Biochemist: An aspartate stands out on one helix of this site, in a patch otherwise rich in leucines and alanines. The target is the ribonuclease VapC, or possibly one domain of it, and the binder is a nanobody.

The target sequence: MLYLLDTNSYIYLLSGTYPSLASRVAASDAGSIGMSAIVFAELAIGSANGKLPPIDVIDDILAATPLIAFDEVAARAYARVPFRRARFDRLLAAHALSIGAVVVTNNEADFADVPGLKIENWTKA

The starting nanobody, numbered sequentially along its chain: QVQLVESGGALVQPGGSLRLSCAASGFTERPLLDRWYRQAPGKEREWVAGMLRVTGETSYEDSVKGRFTISRDDARNTVYLQMNSLKPEDTAVYYCNVLTKRGYWGQGTQVTVSS

This is the structural model for those sequences.
Amino acid sequence: MLYLLDTNSYIYLLSGTYPSLASRVAASDAGSIGMSAIVFAELAIGSANGKLPPIDVIDDILAATPLIAFDEVAARAYARVPFRRARFDRLLAAHALSIGAVVVTNNEADFADVPGLKIENWTKA
Amino acid sequence: QVQLVESGGALVQPGGSLRLSCAASGFTERPLLDRWYRQAPGKEREWVAGMLRVTGETSYEDSVKGRFTISRDDARNTVYLQMNSLKPEDTAVYYCNVLTKRGYWGQGTQVTVSS
Repeated sequence: MLYLLDTNSYIYLLSGTYPSLASRVAASDAGSIGMSAIVFAELAIGSANGKLPPIDVIDDILAATPLIAFDEVAARAYARVPFRRARFDRLLAAHALSIGAVVVTNNEADFADVPGLKIENWTKA
Repeated sequence: QVQLVESGGALVQPGGSLRLSCAASGFTERPLLDRWYRQAPGKEREWVAGMLRVTGETSYEDSVKGRFTISRDDARNTVYLQMNSLKPEDTAVYYCNVLTKRGYWGQGTQVTVSS
């Protein structure tokens, strides 16, 4: 099973806020967690604006986690995602649909309207 | 040629302590996780403990929380598992695992907790 963590899940992981999230990541199989290029873009914009985590920490994650390109299949899947104002989560949902991945999020309601999307919350025990 | 070499496995009495070591060499990739797994006879290999390399945050399987501690010596490129208050159910082969883009495994070291 392939998992894509949303941006907040990476922030929580790196801050240590949720031990259950850390445990699920630590127990994961090699290659089972990917980073969406959409999530990387959101983290990178945050870093460029002086927010944590800094870009070098994000680069360390990429050394061990495949960066998954947002390609034509993902772009076509975007038309199937209901329009919302929070555009990064809409693109992440399309990306996950395009590759059959599960979105890992603590904000399930942000994704509940997306048909066919698999969602898990690793902040819950 | 990546190598992970576990050591420190022994026979101990219930309530005893052991420290396992995992010496790593040959990595050219940056690891994400240092981990310990174990496999008891007739059971599947299970995750025991992990450390996120970028933050140093540790995580533990519920049955070992408070008894086991994962740690790392960066200078020696060595990961440790301190096991306290050992129980017979902790008897297993313990494996070191390092996660990069792929998982690397050591050969395992036997821990036996018995009277």

How do the two meet?

Structural biologist: All the structures and effects here are computed predictions for the interface, not measurements. In CDR1, the binder's R30 forms a salt bridge with that aspartate, the target's D60, and R35 hydrogen-bonds to the backbone of target A26 and S28. CDR2 reaches target L13 and L14, CDR3 lies against target A30, A63 and A64, and framework W47 covers target S23, A26 and A27.

Biochemist: What does G50→S do in CDR2?

Structural biologist: The variant is predicted to bind more weakly. G50 only grazes the target's A26, and with serine the complex cannot be placed reliably. There may be little room for a side chain here. The starting design remains the running best.

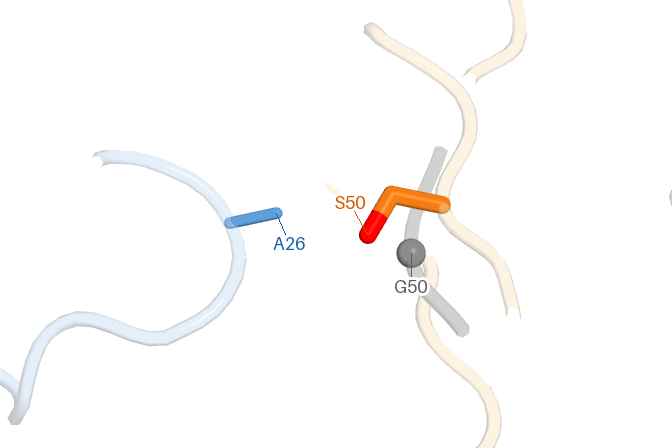
G50→S near target A26, with the old side chain in gray, the new one in orange and target residues in blue, as in the other close-ups. These views use one predicted model apiece and draw its polar contacts as dashes; some don't hold up in repeat predictions, and the text doesn't count them.

Biochemist: And V54→A, in the same loop?

Structural biologist: Weaker binding is predicted again, so valine stays. It rests against the target's D60, whereas the alanine variant has no dependable arrangement. Losing two methyl groups probably leaves too little surface to meet that helix.

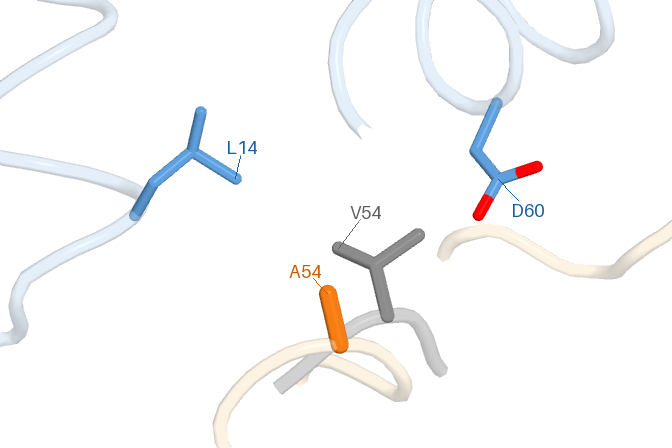
V54→A with target L14 and D60.

Biochemist: What about R30→K in CDR1?

Structural biologist: This one is predicted to bind more tightly and becomes the running best. Lysine keeps the salt bridge to the target's D60 and also lies snugly against that residue. Its slimmer, flexible chain may fit better while delivering the same charge.

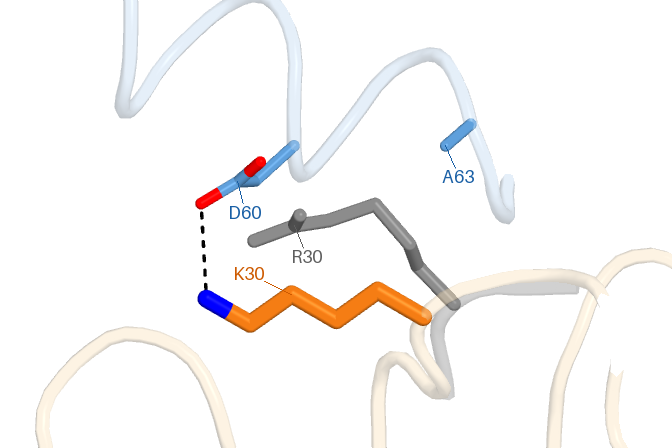
R30→K with target D60 and A63.

Biochemist: The next round tries L32→E, also in CDR1.

Structural biologist: Predicted binding is far weaker, and the replacement is dropped. Leucine sits against the target's A64; with glutamate, no trustworthy complex emerges. Burying a carboxylate on a nonpolar surface, near the target's acidic D60, is likely to be costly.

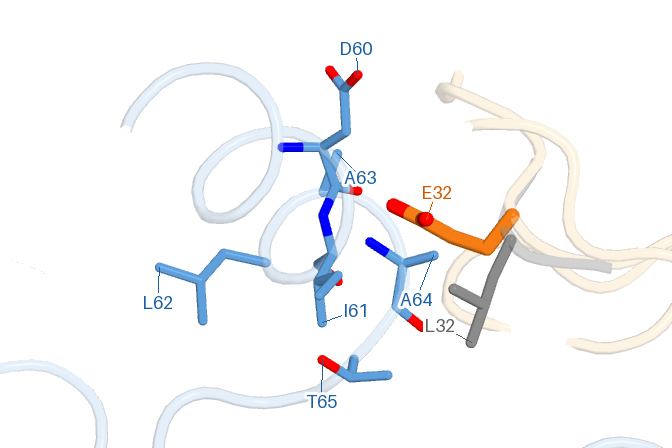
L32→E, overlaid on the earlier design's pose, with target D60 through T65.

Biochemist: How does E29→M/K30→N/L99→Y/T100→Y fare, across CDR1 and CDR3?

Structural biologist: It is predicted to bind much more weakly and is set aside. Beforehand, the binder's E29 and T100 just brush target A63 and A64 respectively, L99 meets target A30, and K30 pairs with target D60. Afterwards the binding geometry is uncertain. Asparagine cannot form that salt bridge, but no single replacement can be blamed.

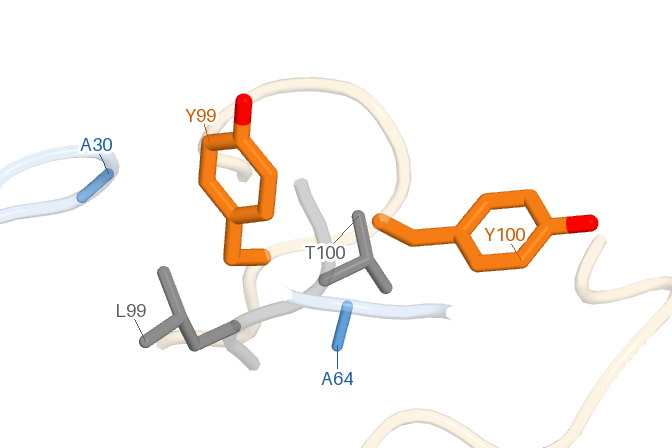
L99→Y/T100→Y, overlaid on the earlier design's pose, with target A30 and A64.

Biochemist: Back in CDR2, what comes of E57→V?

Structural biologist: Tighter binding is predicted, making this the running best. The glutamate lies against the target's A22, while valine settles on G16 in a target loop. The binder's V54 also gains a contact with the target's own V57. A small nonpolar group plausibly suits the exposed glycine and avoids the cost of stripping water from a charge.

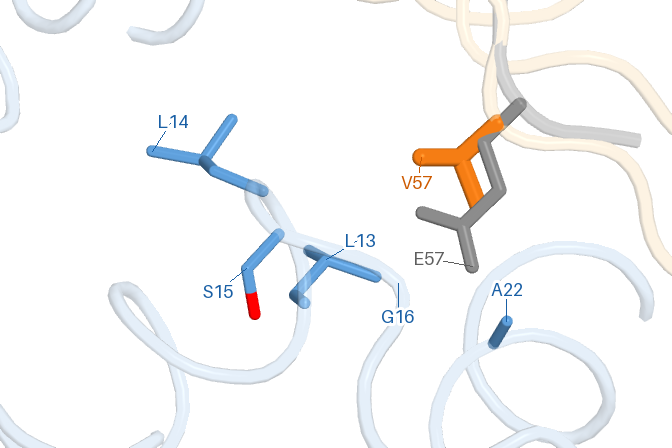
E57→V with target L13 through G16 and A22.

Biochemist: Then comes an aromatic set, L32→Y/L33→F/L99→F/K101→F.

Structural biologist: That combination is predicted to bind far more weakly and is not kept. In the running best, L32 touches target A64, L33 target V25 and A26, L99 target A30, and K101 target A63 and A64. The variant's position on the target is unresolved. So many rings together may crowd the interface, though that says little about any one of them.

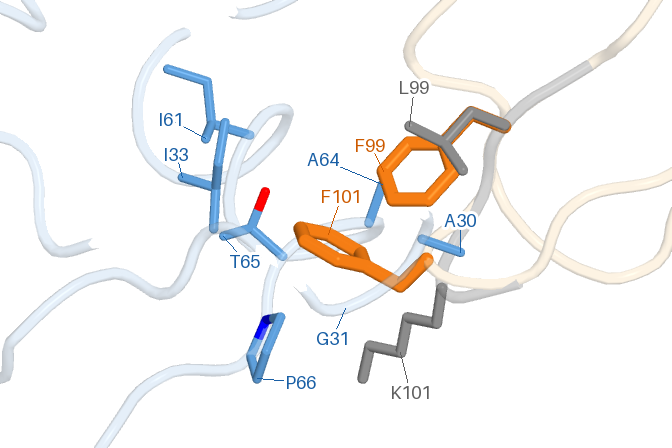
L99→F/K101→F, overlaid on the earlier design's pose, with target residues including A30, A64, T65 and P66.

Biochemist: What does K101→R do by itself in CDR3?

Structural biologist: Predicted binding is essentially unchanged, so the running best keeps lysine, which leans on the target's A63 and A64. Arginine still touches A64 and hydrogen-bonds to the backbone of target L62 and A63. Carbonyls at a helix end are natural partners for arginine, but these bonds may merely replace ones made with water.

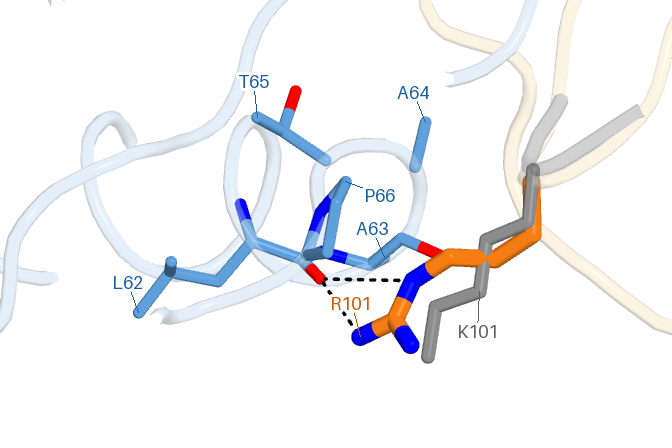
K101→R with target L62 through P66.

Biochemist: And L33→F/V54→P/L99→W/K101→R, spanning all three loops?

Structural biologist: This design is predicted to bind more tightly and takes over as the running best. F33 covers the target's V25 and A26, as leucine does. P54 keeps the contact with target D60 but loses target V57. W99 extends beyond target A30 to V25 and T65. R101 hydrogen-bonds to the backbone of target L62 and T65 and lies against A64 and T65. Elsewhere, the binder's L32 now meets target I61, and T55 gains a hydrogen bond to the backbone of target L14. Broader nonpolar coverage may help, but this round cannot apportion the credit.

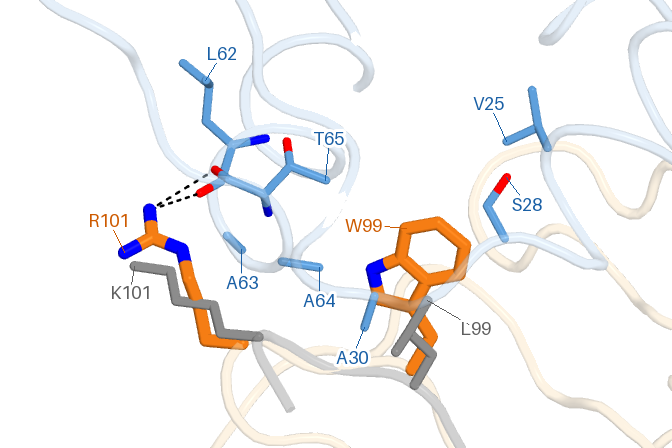
L99→W/K101→R with target residues including V25, A30, L62 and T65.

Biochemist: What happens with T55→R in CDR2?

Structural biologist: The prediction is for much weaker binding, so threonine stays. It both nestles against the target's L14 and bonds to its backbone, while the arginine variant has no credible placement. A long, charged chain probably cannot reproduce that short-range fit.

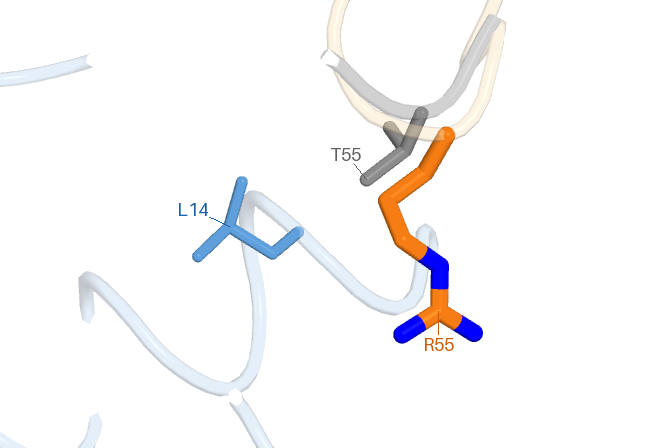
T55→R with target L14.

Biochemist: How about W99→I in CDR3?

Structural biologist: It is predicted to bind more weakly, and tryptophan is retained. Isoleucine reaches only the target's A30, giving up V25 and T65. The binder's R101 slips from target T65 to A63, L32 picks up target A64, and T55 loses its backbone bond. The broad indole ring seems to bridge separate parts of the site and steady the neighboring contacts.

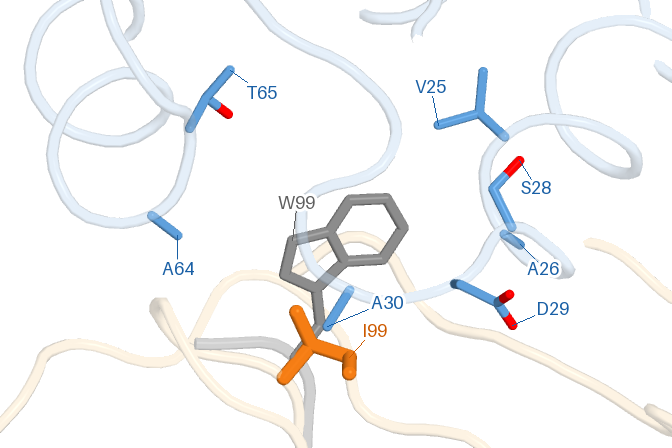
W99→I with target residues including V25, A30 and T65.

Biochemist: And L32→W in CDR1?

Structural biologist: Binding is expected to weaken, so leucine stays. It touches the target's I61, whereas tryptophan spreads over Y10, L13, I61, A64 and T65. However, the binder's W99 and R101 both stop resting against target T65. The larger ring may win its contacts at its neighbors' expense.

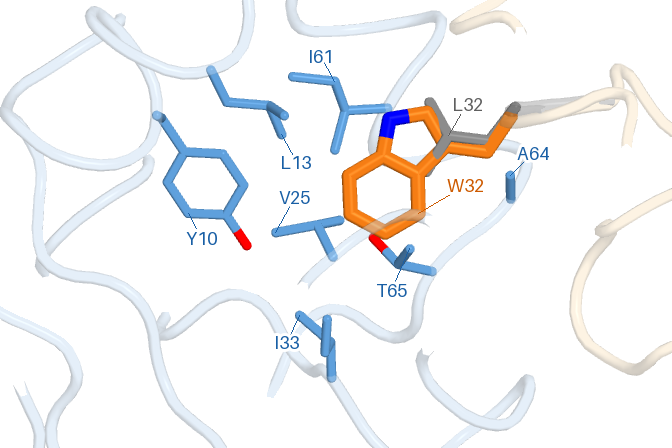
L32→W with target residues including Y10, L13, I61, A64 and T65.

Biochemist: The next round combines L32→K/F33→V/R35→W/V57→I.

Structural biologist: A large drop in predicted binding follows, and none of these is kept. The original residues meet target I61, V25 and A26, the A26 and S28 backbone, and G16, respectively. The variant's orientation is in doubt. A charge on a nonpolar patch, a shorter side chain or the loss of arginine's hydrogen bonds could each contribute.

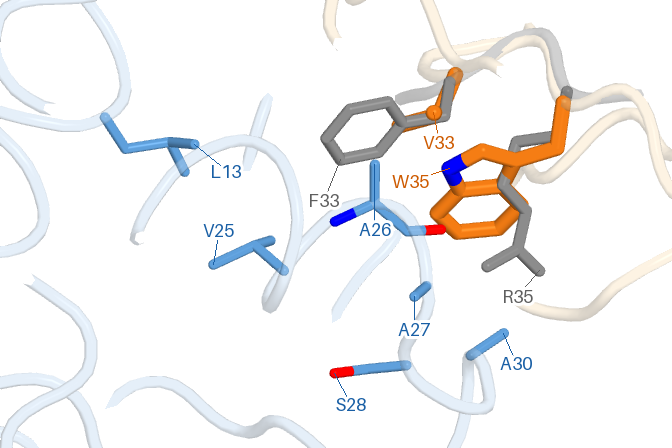
F33→V/R35→W, overlaid on the earlier design's pose, with target residues including V25, A26 and S28.

Biochemist: What of K30→T/P54→V/V57→L/W99→A?

Structural biologist: This too is predicted to bind far more weakly, leaving the running best as it is. It alters the binder's K30 and P54, both on target D60, along with V57 on target G16 and W99 across target V25, A30 and T65. No reliable structure results. Removing both the salt bridge and the indole is a plausible cause, though neither is isolated here.

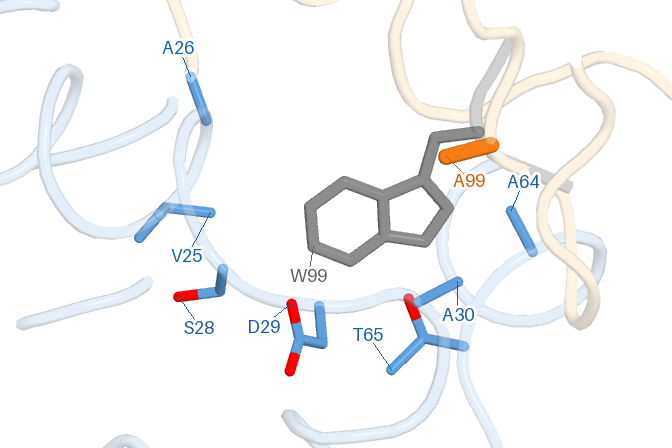
W99→A with target residues including V25, A30 and T65.

Biochemist: What does L32→H give?

Structural biologist: Much weaker predicted binding, so it is discarded. Leucine's contact with the target's I61 gives way to an ill-defined complex. As with glutamate, a polar group seems poorly suited to this greasy spot, and even tryptophan falls short of leucine.

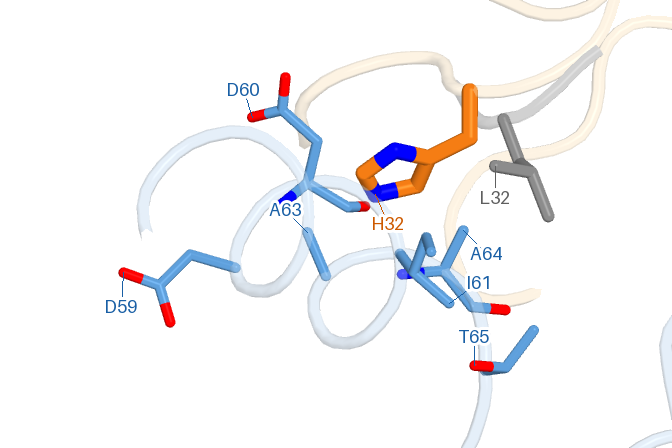
L32→H, overlaid on the earlier design's pose, with target residues including D60, I61 and A64.

Biochemist: And F33→S, next door?

Structural biologist: The variant is predicted to bind far more weakly and is dropped. Phenylalanine covers the target's V25 and A26, but with serine the nanobody has no convincing place to sit. A small hydroxyl side chain probably leaves that nonpolar surface unfilled.

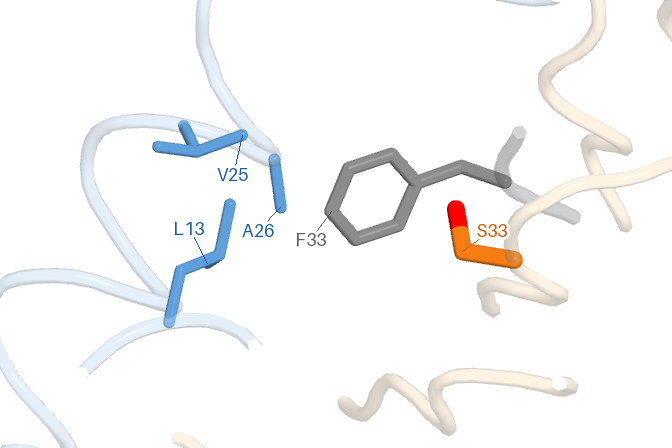
F33→S with target L13, V25 and A26.

Biochemist: What about F33→Y?

Structural biologist: It is predicted to bind about equally well, so the running best keeps phenylalanine. Tyrosine covers the same target residues, V25 and A26. The ring apparently does the work, and the hydroxyl is tolerated without adding anything.

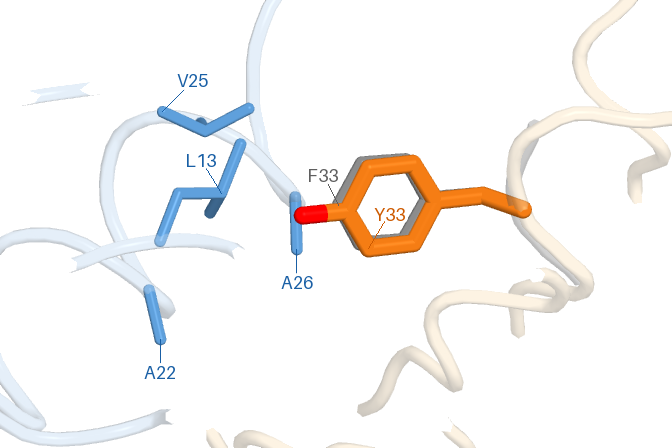
F33→Y with target L13, A22, V25 and A26.

Biochemist: Which design comes out best overall?

Structural biologist: The one carrying R30→K/L33→F/V54→P/E57→V/L99→W/K101→R. It is predicted to bind far more tightly than the starting nanobody, and its interface is modelled with confidence.

Its sequence: QVQLVESGGALVQPGGSLRLSCAASGFTEKPLFDRWYRQAPGKEREWVAGMLRPTGVTSYEDSVKGRFTISRDDARNTVYLQMNSLKPEDTAVYYCNVWTRRGYWGQGTQVTVSS

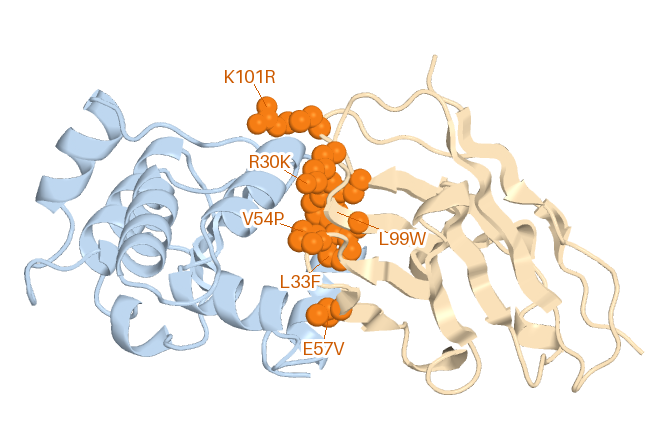
The final complex, with the target in pale blue, the binder in pale orange and side chains that differ from the start as orange spheres.

Biochemist: So what does this target want from a binder?

Structural biologist: The predictions favor well-fitted nonpolar side chains with a few polar anchors. On the binder, that means leucine at 32 against target I61, a substantial hydrophobic group such as phenylalanine or tyrosine at 33 over target V25 and A26, and tryptophan at 99 spanning target V25, A30 and T65. Lysine at 30 pairs with target D60, with proline or valine at 54 alongside it. Compact T55 bonds to the backbone of target L14, and valine at 57 rests on target G16. Arginine at 101 reaches the target backbone, though alone it does no better than lysine. The binder's R35, W47, L52 and S59 also carry the interface, but none is varied by itself.

The predictions disfavor polar or oversized side chains at binder position 32, serine at 33 or 50, arginine at 55, and smaller residues at 54 or 99. Extra contacts appear to be worth little when they disturb the ones already in place.